# Recognition of a DUF6869 domain by a nanobody

The target is a DUF6869 domain-containing protein from Xanthomonadales.

Target sequence: MPLEPELIAAWADAYIRESAKDRDRTKTSDDWWAVADLMLPKTLDNAENAWQVIHAVLARKPSDRVISVLAAGPLEDLIAAFGPEFIDRIEQAAKQDPAFRHLLGGVWKRSTDAVWARIERARGAVW

Starting nanobody, numbered sequentially along the chain: EVQLVESGGGLVQAGGFLRLSCELRGSTSSNYVVAWFRQAPGKEREFVAGMFLNTFYAEFVKGRFTISRDNAKSTVYLQMSSLKPEDTAIYFCARFDPGTGSLTGGTKTYWGRGTQVTVSS

Backbone model:
């Protein structure tokens, strides 16, 4: 089920606030949930939620630190867990959105060889 | 006003199980994060389990606890099994409301008063 736009916006804002912190961050932040809930999706609905929030975060043009966390965390986890279900949309998004193509450059291989080959063709520069 | 009321704590022997409940009173939107934290004497409050649209657990849980929610009853549960003496703590239910896009943002947080869990050897 699609998320309500206000929830997506609040989640994206919370994600950016939490992700901008150093790796030595405390666990007392009120925004910790925004990162935690996107990681390691267990169901297709979890993956669909992650997909929507990833794009909402990207649309806000966040800092390079947030981009790094977004690529190495939620996007990589999504591809690893649900690559076959999302690869068509990933390819399309990379063609249509240079920011998304850039984001893919931060994803490491944790998927099947078939999915990974398509990721490599869809991405831009590795960073 | 949102109020969180925990129940289900008590004294249990090691290896036993408990189910904690947290009733969320004071009607609000359905889009909120629920979590359980715990605090042992002399220690900082620590995360145990959380749930929004996915579930997430502290590493020390190692599959022994399960968080769940019943939205019809506005109730959150923590099913605890294989309990150990080091699980002895006050367990707090928490609710985190994501900010709306129409306000300054930021997550609003609510805490219960806690329920004591004591695990004897």
């Amino acid at each position: 089920m699609p998320l309500e736009p206000e929830l997506i916006a609040a989640w994206a804002d919370a994600y950016i606030r939490e992700s901008a912190k150093d790796r030595d961050r405390t666990k007392t932040s009120d925004d910790w949930w925004a990162v935690a809930d996107l990681m390691l999706p267990k169901t297709l609905d979890n993956a669909e939620n992650a997909w929507q929030v990833i794009h909402a975060v990207l649309a806000r043009k966040p800092s390079d630190r947030v981009i790094s966390v977004l690529a190495a965390g939620p996007l990589e986890d999504l591809i690893a867990a649900f690559g076959p279900e999302f690869i068509d949309r990933i390819e399309q998004a990379a063609k249509q959105d240079p920011a998304f193509r850039h984001l893919l450059g931060g994803v490491w291989k944790r998927s099947t060889d078939a999915v990974w080959a398509r990721i490599e063709r869809a991405r831009g520069a590795v960073w | 006003e949102v109020q969180l009321v925990e129940s289900g704590g008590g004294l249990v022997q090691a290896g036993g199980f408990l189910r904690l409940s947290c009733e969320l009173r004071g009607s609000t939107s359905s889009n909120y994060v629920v979590a359980w934290f715990r605090q042992a004497p002399g220690k900082e409050r620590e995360f145990v389990a959380g749930m929004f649209l996915n579930t997430f657990y502290a590493e020390f849980v190692k599959g022994r606890f399960t968080i769940s929610r019943d939205n019809a009853k506005s109730t959150v549960y923590l099913q605890m099994s294989s309990l150990k003496p080091e699980d002895t703590a006050i367990y707090f239910c928490a609710r985190f409301d994501p900010g709306t896009g129409s306000l300054t943002g930021g997550t609003k947080t609510y805490w219960g008063r806690g329920t004591q869990v004591t695990v004897s050897s």

All structures and binding effects described here are computer predictions, not laboratory measurements.

## 1. Positions 33, 52, 98 and 107

The first variant changes V to I at position 33, F to Y at 52, P to V at 98 and T to Y at 107. All four original residues touch target W33; F52 also meets target L7, W11 and D37, while T107 hydrogen-bonds to target D30 and D31.

For these substitutions, the model expects binding to fall sharply, and it finds no reliable pose. Added bulk around target W33 may be responsible, but no single change can be blamed. The starting nanobody remains the parent sequence.

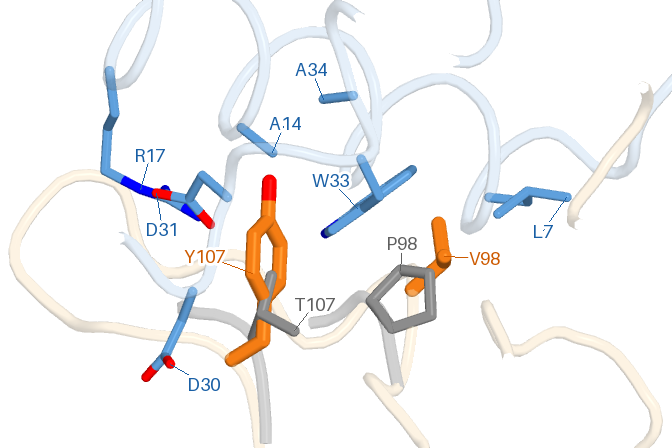
T to Y at 107 and P to V at 98, overlaid on the parent's pose near target D30, D31 and W33, with old side chains gray, new ones orange and target residues blue. Here and below, any dashes link polar atoms that lie close in one sampled model; the description keeps to bonds found in a majority of the models.

## 2. Position 98

This variant changes P to I at position 98 in CDR3, where proline rests against target L7 and W33.

Following the substitution, the predicted complex is more stable. Isoleucine keeps both partners, and binder T100 now reaches target E6. A larger aliphatic side chain probably suits this hydrophobic patch, and removing proline may let the loop settle. I98 enters the parent sequence.

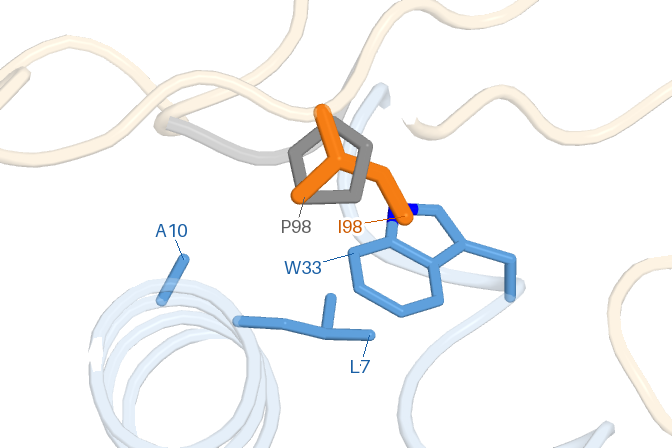
P to I at 98, beside target L7, A10 and W33.

## 3. Position 96

Here F becomes H at position 96, a CDR3 site lying against target W32.

The substitution is expected to leave the complex about as strong as before. Histidine gives up W32 and hydrogen-bonds to the backbone of target D30. Binder V33 picks up W32, but binder T107 loses its contacts with D30 and its bond to target W33. Gains and losses appear to cancel, and the parent sequence stands.

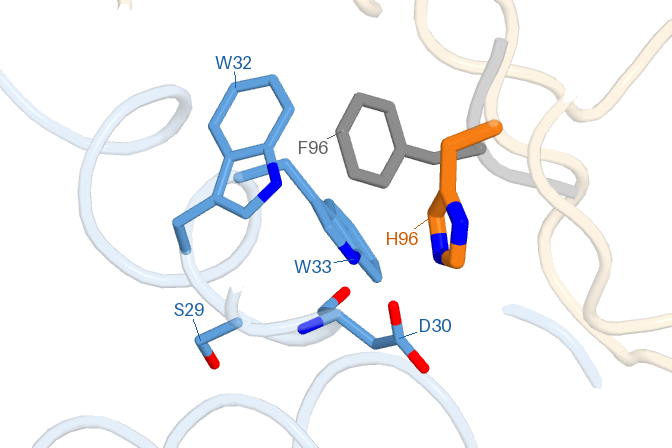
F to H at 96, near target D30, W32 and W33.

## 4. Positions 31, 100 and 109

The substitutions are N to Y at position 31 in CDR1, and T to I at 100 and T to R at 109 in CDR3. In the parent, N31 touches target L7, T100 touches target E6, and T109 hydrogen-bonds to target D30.

Judged against the parent sequence, this variant's predicted hold is firmer. Y31 and I100 both contact L7, which binder I98 relinquishes; I100 retains E6, and R109 forms a salt bridge with D30. Better hydrophobic cover and charge pairing could each contribute. All three are carried forward.

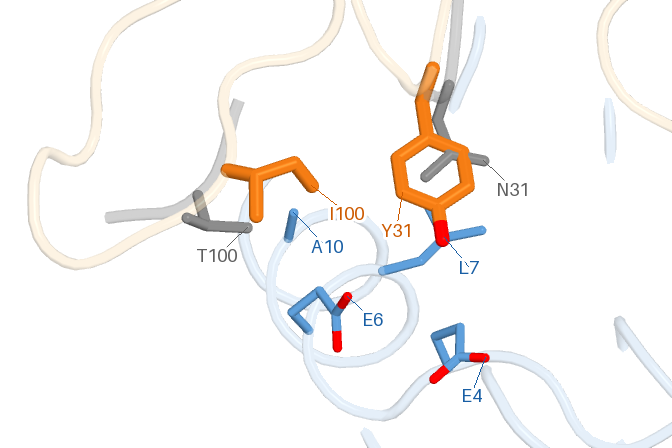
T to I at 100 and N to Y at 31, beside target E6 and L7.

## 5. Positions 31, 98 and 107

This variant changes Y to N at position 31, I to F at 98 and T to S at 107. Y31 contacts target L7, I98 contacts target W33, and T107 hydrogen-bonds to both W33 and the target's D30 backbone.

The model expects binding to drop steeply and cannot place the nanobody with confidence. A rigid ring at 98 may fit poorly, although the other changes could also matter. None is retained.

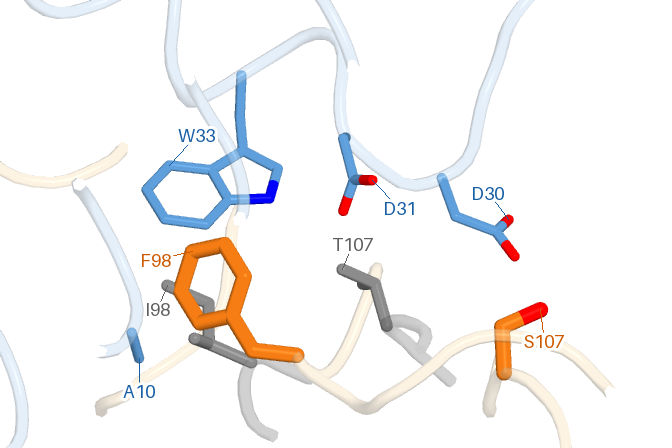
I to F at 98 and T to S at 107, overlaid on the parent's pose near target D30 and W33.

## 6. Position 96

F to H at position 96 is now made in the parent carrying Y31, I100 and R109, where F96 touches target T28 and W32.

Following this substitution, the modelled complex is far less stable, with no dependable pose. A previously neutral change thus depends on its surroundings. Histidine might compete with binder T107 and R109 around target D30, but there are no contacts to confirm this. F96 stays.

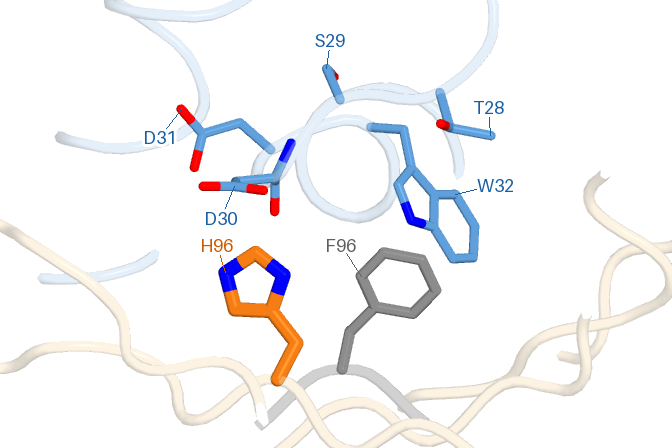
F to H at 96, near target T28, D30 and W32.

## 7. Position 54

This variant changes N to T at position 54 in CDR2. The asparagine touches target D37 and N46, and hydrogen-bonds to D37, K42 and the backbone of M39 and L40 in the target.

The substitution is expected to weaken the complex. Threonine keeps D37 and N46 but loses the other three, while binder F52, L53 and T55 each lose a backbone hydrogen bond. The short, branched side chain probably cannot reach into the target loop as the amide does. N54 is kept.

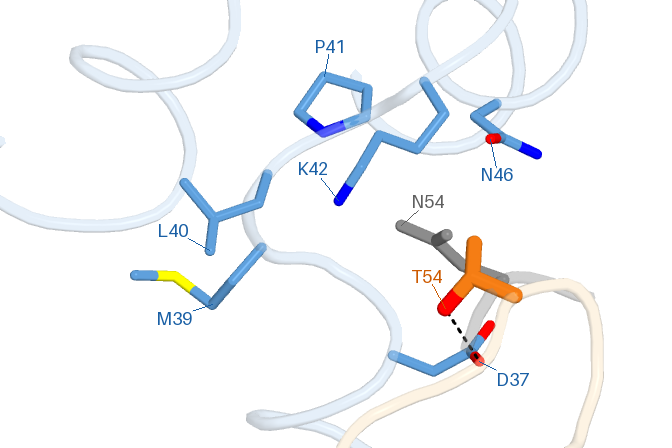
N to T at 54, among target D37, M39, L40, K42 and N46.

## 8. Positions 96, 104, 107 and 109

The changes, all in CDR3, are F to H at position 96, T to S at 104, T to S at 107 and R to T at 109. F96 touches target T28 and W32, T104 has no consistent partner, T107 bonds to target D30 and W33, and R109 pairs with D30.

Compared with the parent sequence, this variant is predicted to grip more firmly. H96 now lies against D30 and W33, hydrogen-bonding to the former's backbone and to the latter. Neither serine makes a lasting contact, and T109 only grazes D30. Smaller neighbors plausibly free histidine to take over T107's role, though the credit belongs to the set. This becomes the parent sequence.

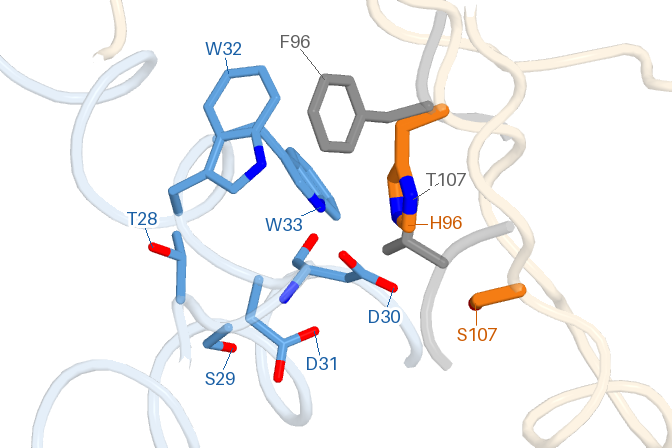
F to H at 96 and T to S at 107, near target D30, W32 and W33.

## 9. Positions 31, 96, 98 and 100

This variant changes Y to N at position 31, H to E at 96, I to L at 98 and I to S at 100. The original residues contact, respectively, target L7, D30 and W33, W33, and E6.

The model expects a large fall in binding and offers no credible pose. Glutamate could be repelled by D30, while N31 and S100 offer less hydrophobic surface. These effects cannot be separated, and the parent is unchanged.

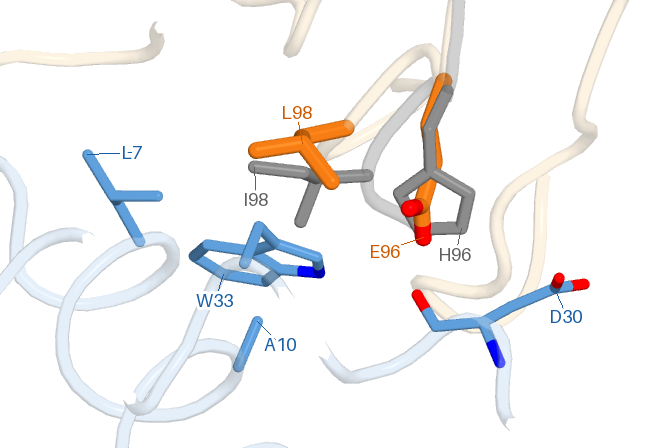
H to E at 96 and I to L at 98, overlaid on the parent's pose near target L7, D30 and W33.

## 10. Positions 52, 56, 98 and 100

Here F becomes L at positions 52 and 56, I becomes R at 98, and I becomes M at 100. Between them, the CDR2 phenylalanines cover target L7, W11, W32, W33, A36 and D37; I98 touches target W33 and I100 target E6.

Following these substitutions, the computed complex is much less stable and its arrangement uncertain. Removing two rings while adding a charge probably suits the tryptophan-rich surface poorly. The variant is set aside.

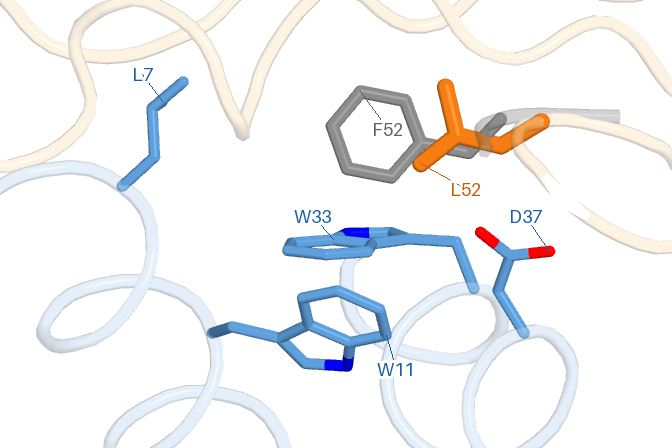
F to L at 52, beside target L7, W11, W33 and D37.

## 11. Positions 35, 55 and 96

The substitutions are A to L at position 35, T to N at 55 and H to F at 96. A35 sits against target W32, T55 bonds to target K42 through backbone and side chain, and H96 bonds to target D30 and W33.

This combination is expected to weaken the complex. N55 keeps only the backbone bond, and F96 touches its partners without hydrogen bonding. L35 and binder V33 and F37 all lose W32, suggesting that leucine crowds the space this tryptophan occupies. The parent sequence stays.

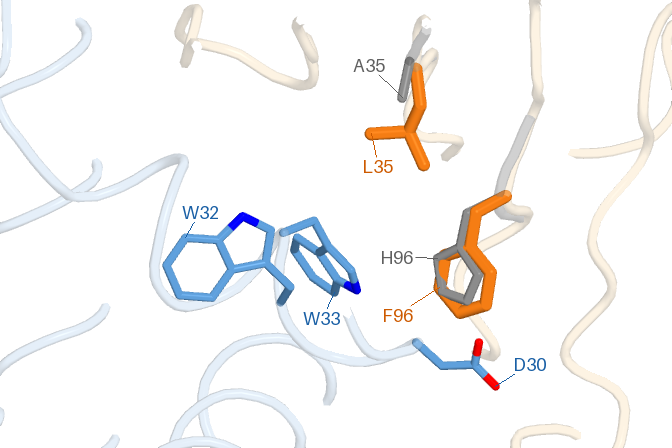
H to F at 96 and A to L at 35, near target D30, W32 and W33.

## 12. Positions 33, 53, 54 and 55

This variant changes V to I at position 33, L to Y at 53, N to R at 54 and T to D at 55. V33 touches target W32 and W33. L53 touches target W11 and joins N54 and T55 in the hydrogen-bond network around target D37, K42 and N46.

Against the parent sequence, the predicted hold is far looser. I33 keeps its partners, Y53 adds target L3, L7 and N49, and D55 forms a salt bridge with K42. However, R54 puts a positive charge near that lysine, and binder positions 52, 53 and 55 lose backbone bonds. Repulsion and a disturbed network may outweigh the additions, so nothing is carried forward.

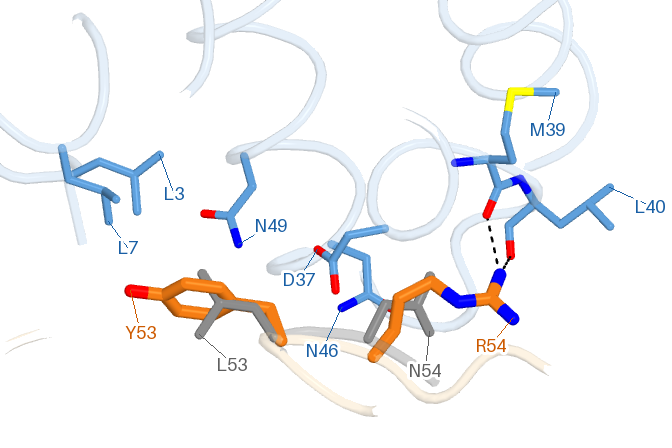
N to R at 54 and L to Y at 53, near target L3, L7, D37, N46 and N49.

## 13. Positions 52, 54 and 98

The changes are F to W at position 52, N to S at 54 and I to F at 98. F52 and I98 both contact target W33, while N54 bonds to the target loop from M39 to K42.

For this variant, the model expects binding to fall greatly, and no trustworthy pose emerges. Two larger rings may crowd W33, and serine may be too short to reach the loop. The parent is retained.

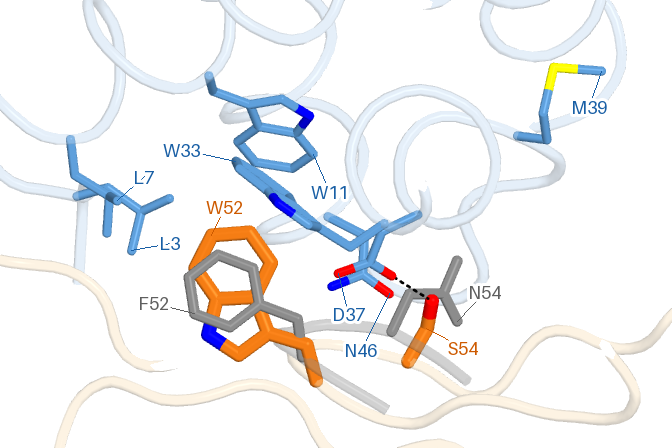
F to W at 52 and N to S at 54, near target W11, W33, D37 and M39.

## 14. Position 56

F becomes G at position 56, whose ring lies across target W32, W33, A36 and D37.

Following this substitution, the predicted complex is far less stable. Glycine merely brushes A36. Binder F52 loses W33, and binder N54 loses its bond to target M39, although binder F47 and L53 gain contacts. The ring appears to support its neighbors as well as cover the target helix. F56 remains.

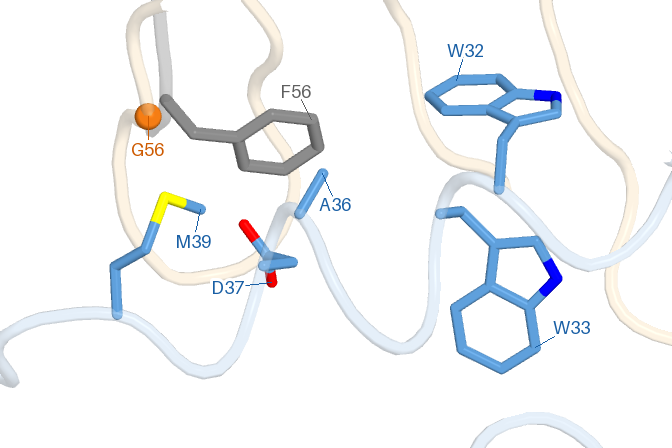
F to G at 56, facing target W32, W33, A36 and D37.

## 15. Position 98

This variant changes I to G at position 98, which rests on target W33.

The substitution is expected to weaken the complex greatly. Glycine hardly reaches W33, and a new contact between binder L53 and target L3 does not compensate. Lost hydrophobic packing and a more flexible loop are likely causes. I98 is kept.

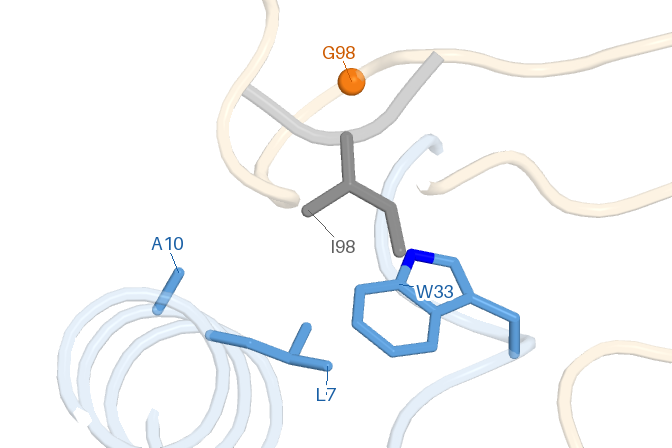
I to G at 98, near target L7, A10 and W33.

## The resulting design

The best design is variant 8, predicted to bind far better than the starting nanobody and modelled with a confident interface. It differs from the start by Y31, H96, I98, I100, S104 and S107.

Final sequence: EVQLVESGGGLVQAGGFLRLSCELRGSTSSYYVVAWFRQAPGKEREFVAGMFLNTFYAEFVKGRFTISRDNAKSTVYLQMSSLKPEDTAIYFCARHDIGIGSLSGGSKTYWGRGTQVTVSS

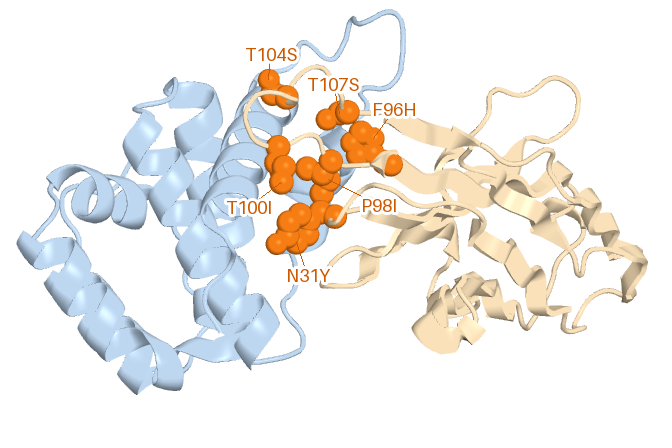
The whole final complex, with the target pale blue, the binder pale orange and side chains differing from the start as orange spheres.

## What the target wants from a binder

The predictions favor hydrophobic cover for target W32 and W33, supplied by binder V33, A35, F37, F47, F52, F56 and I98. Single substitutions most clearly support a ring at 56 and isoleucine at 98, where glycine is costly in both cases. Combined changes suggest keeping position 35 small and phenylalanine at 52, with Y31 and I100 covering target L7 and E6.

At the polar edges, the predictions favor asparagine at binder position 54, whose amide reaches the target loop from M39 to K42 while the CDR2 backbone bonds to target D37, K42 and N46. Histidine at 96 suits target D30 and W33, but is favored only alongside S104, S107 and T109.

More tentatively, the predictions argue against aromatic or charged residues at binder position 98, an acid at 96 beside target D30, and a positive charge at 54 beside target K42. Above all, they disfavor trading the CDR2 hydrogen-bond network for additional side-chain contacts.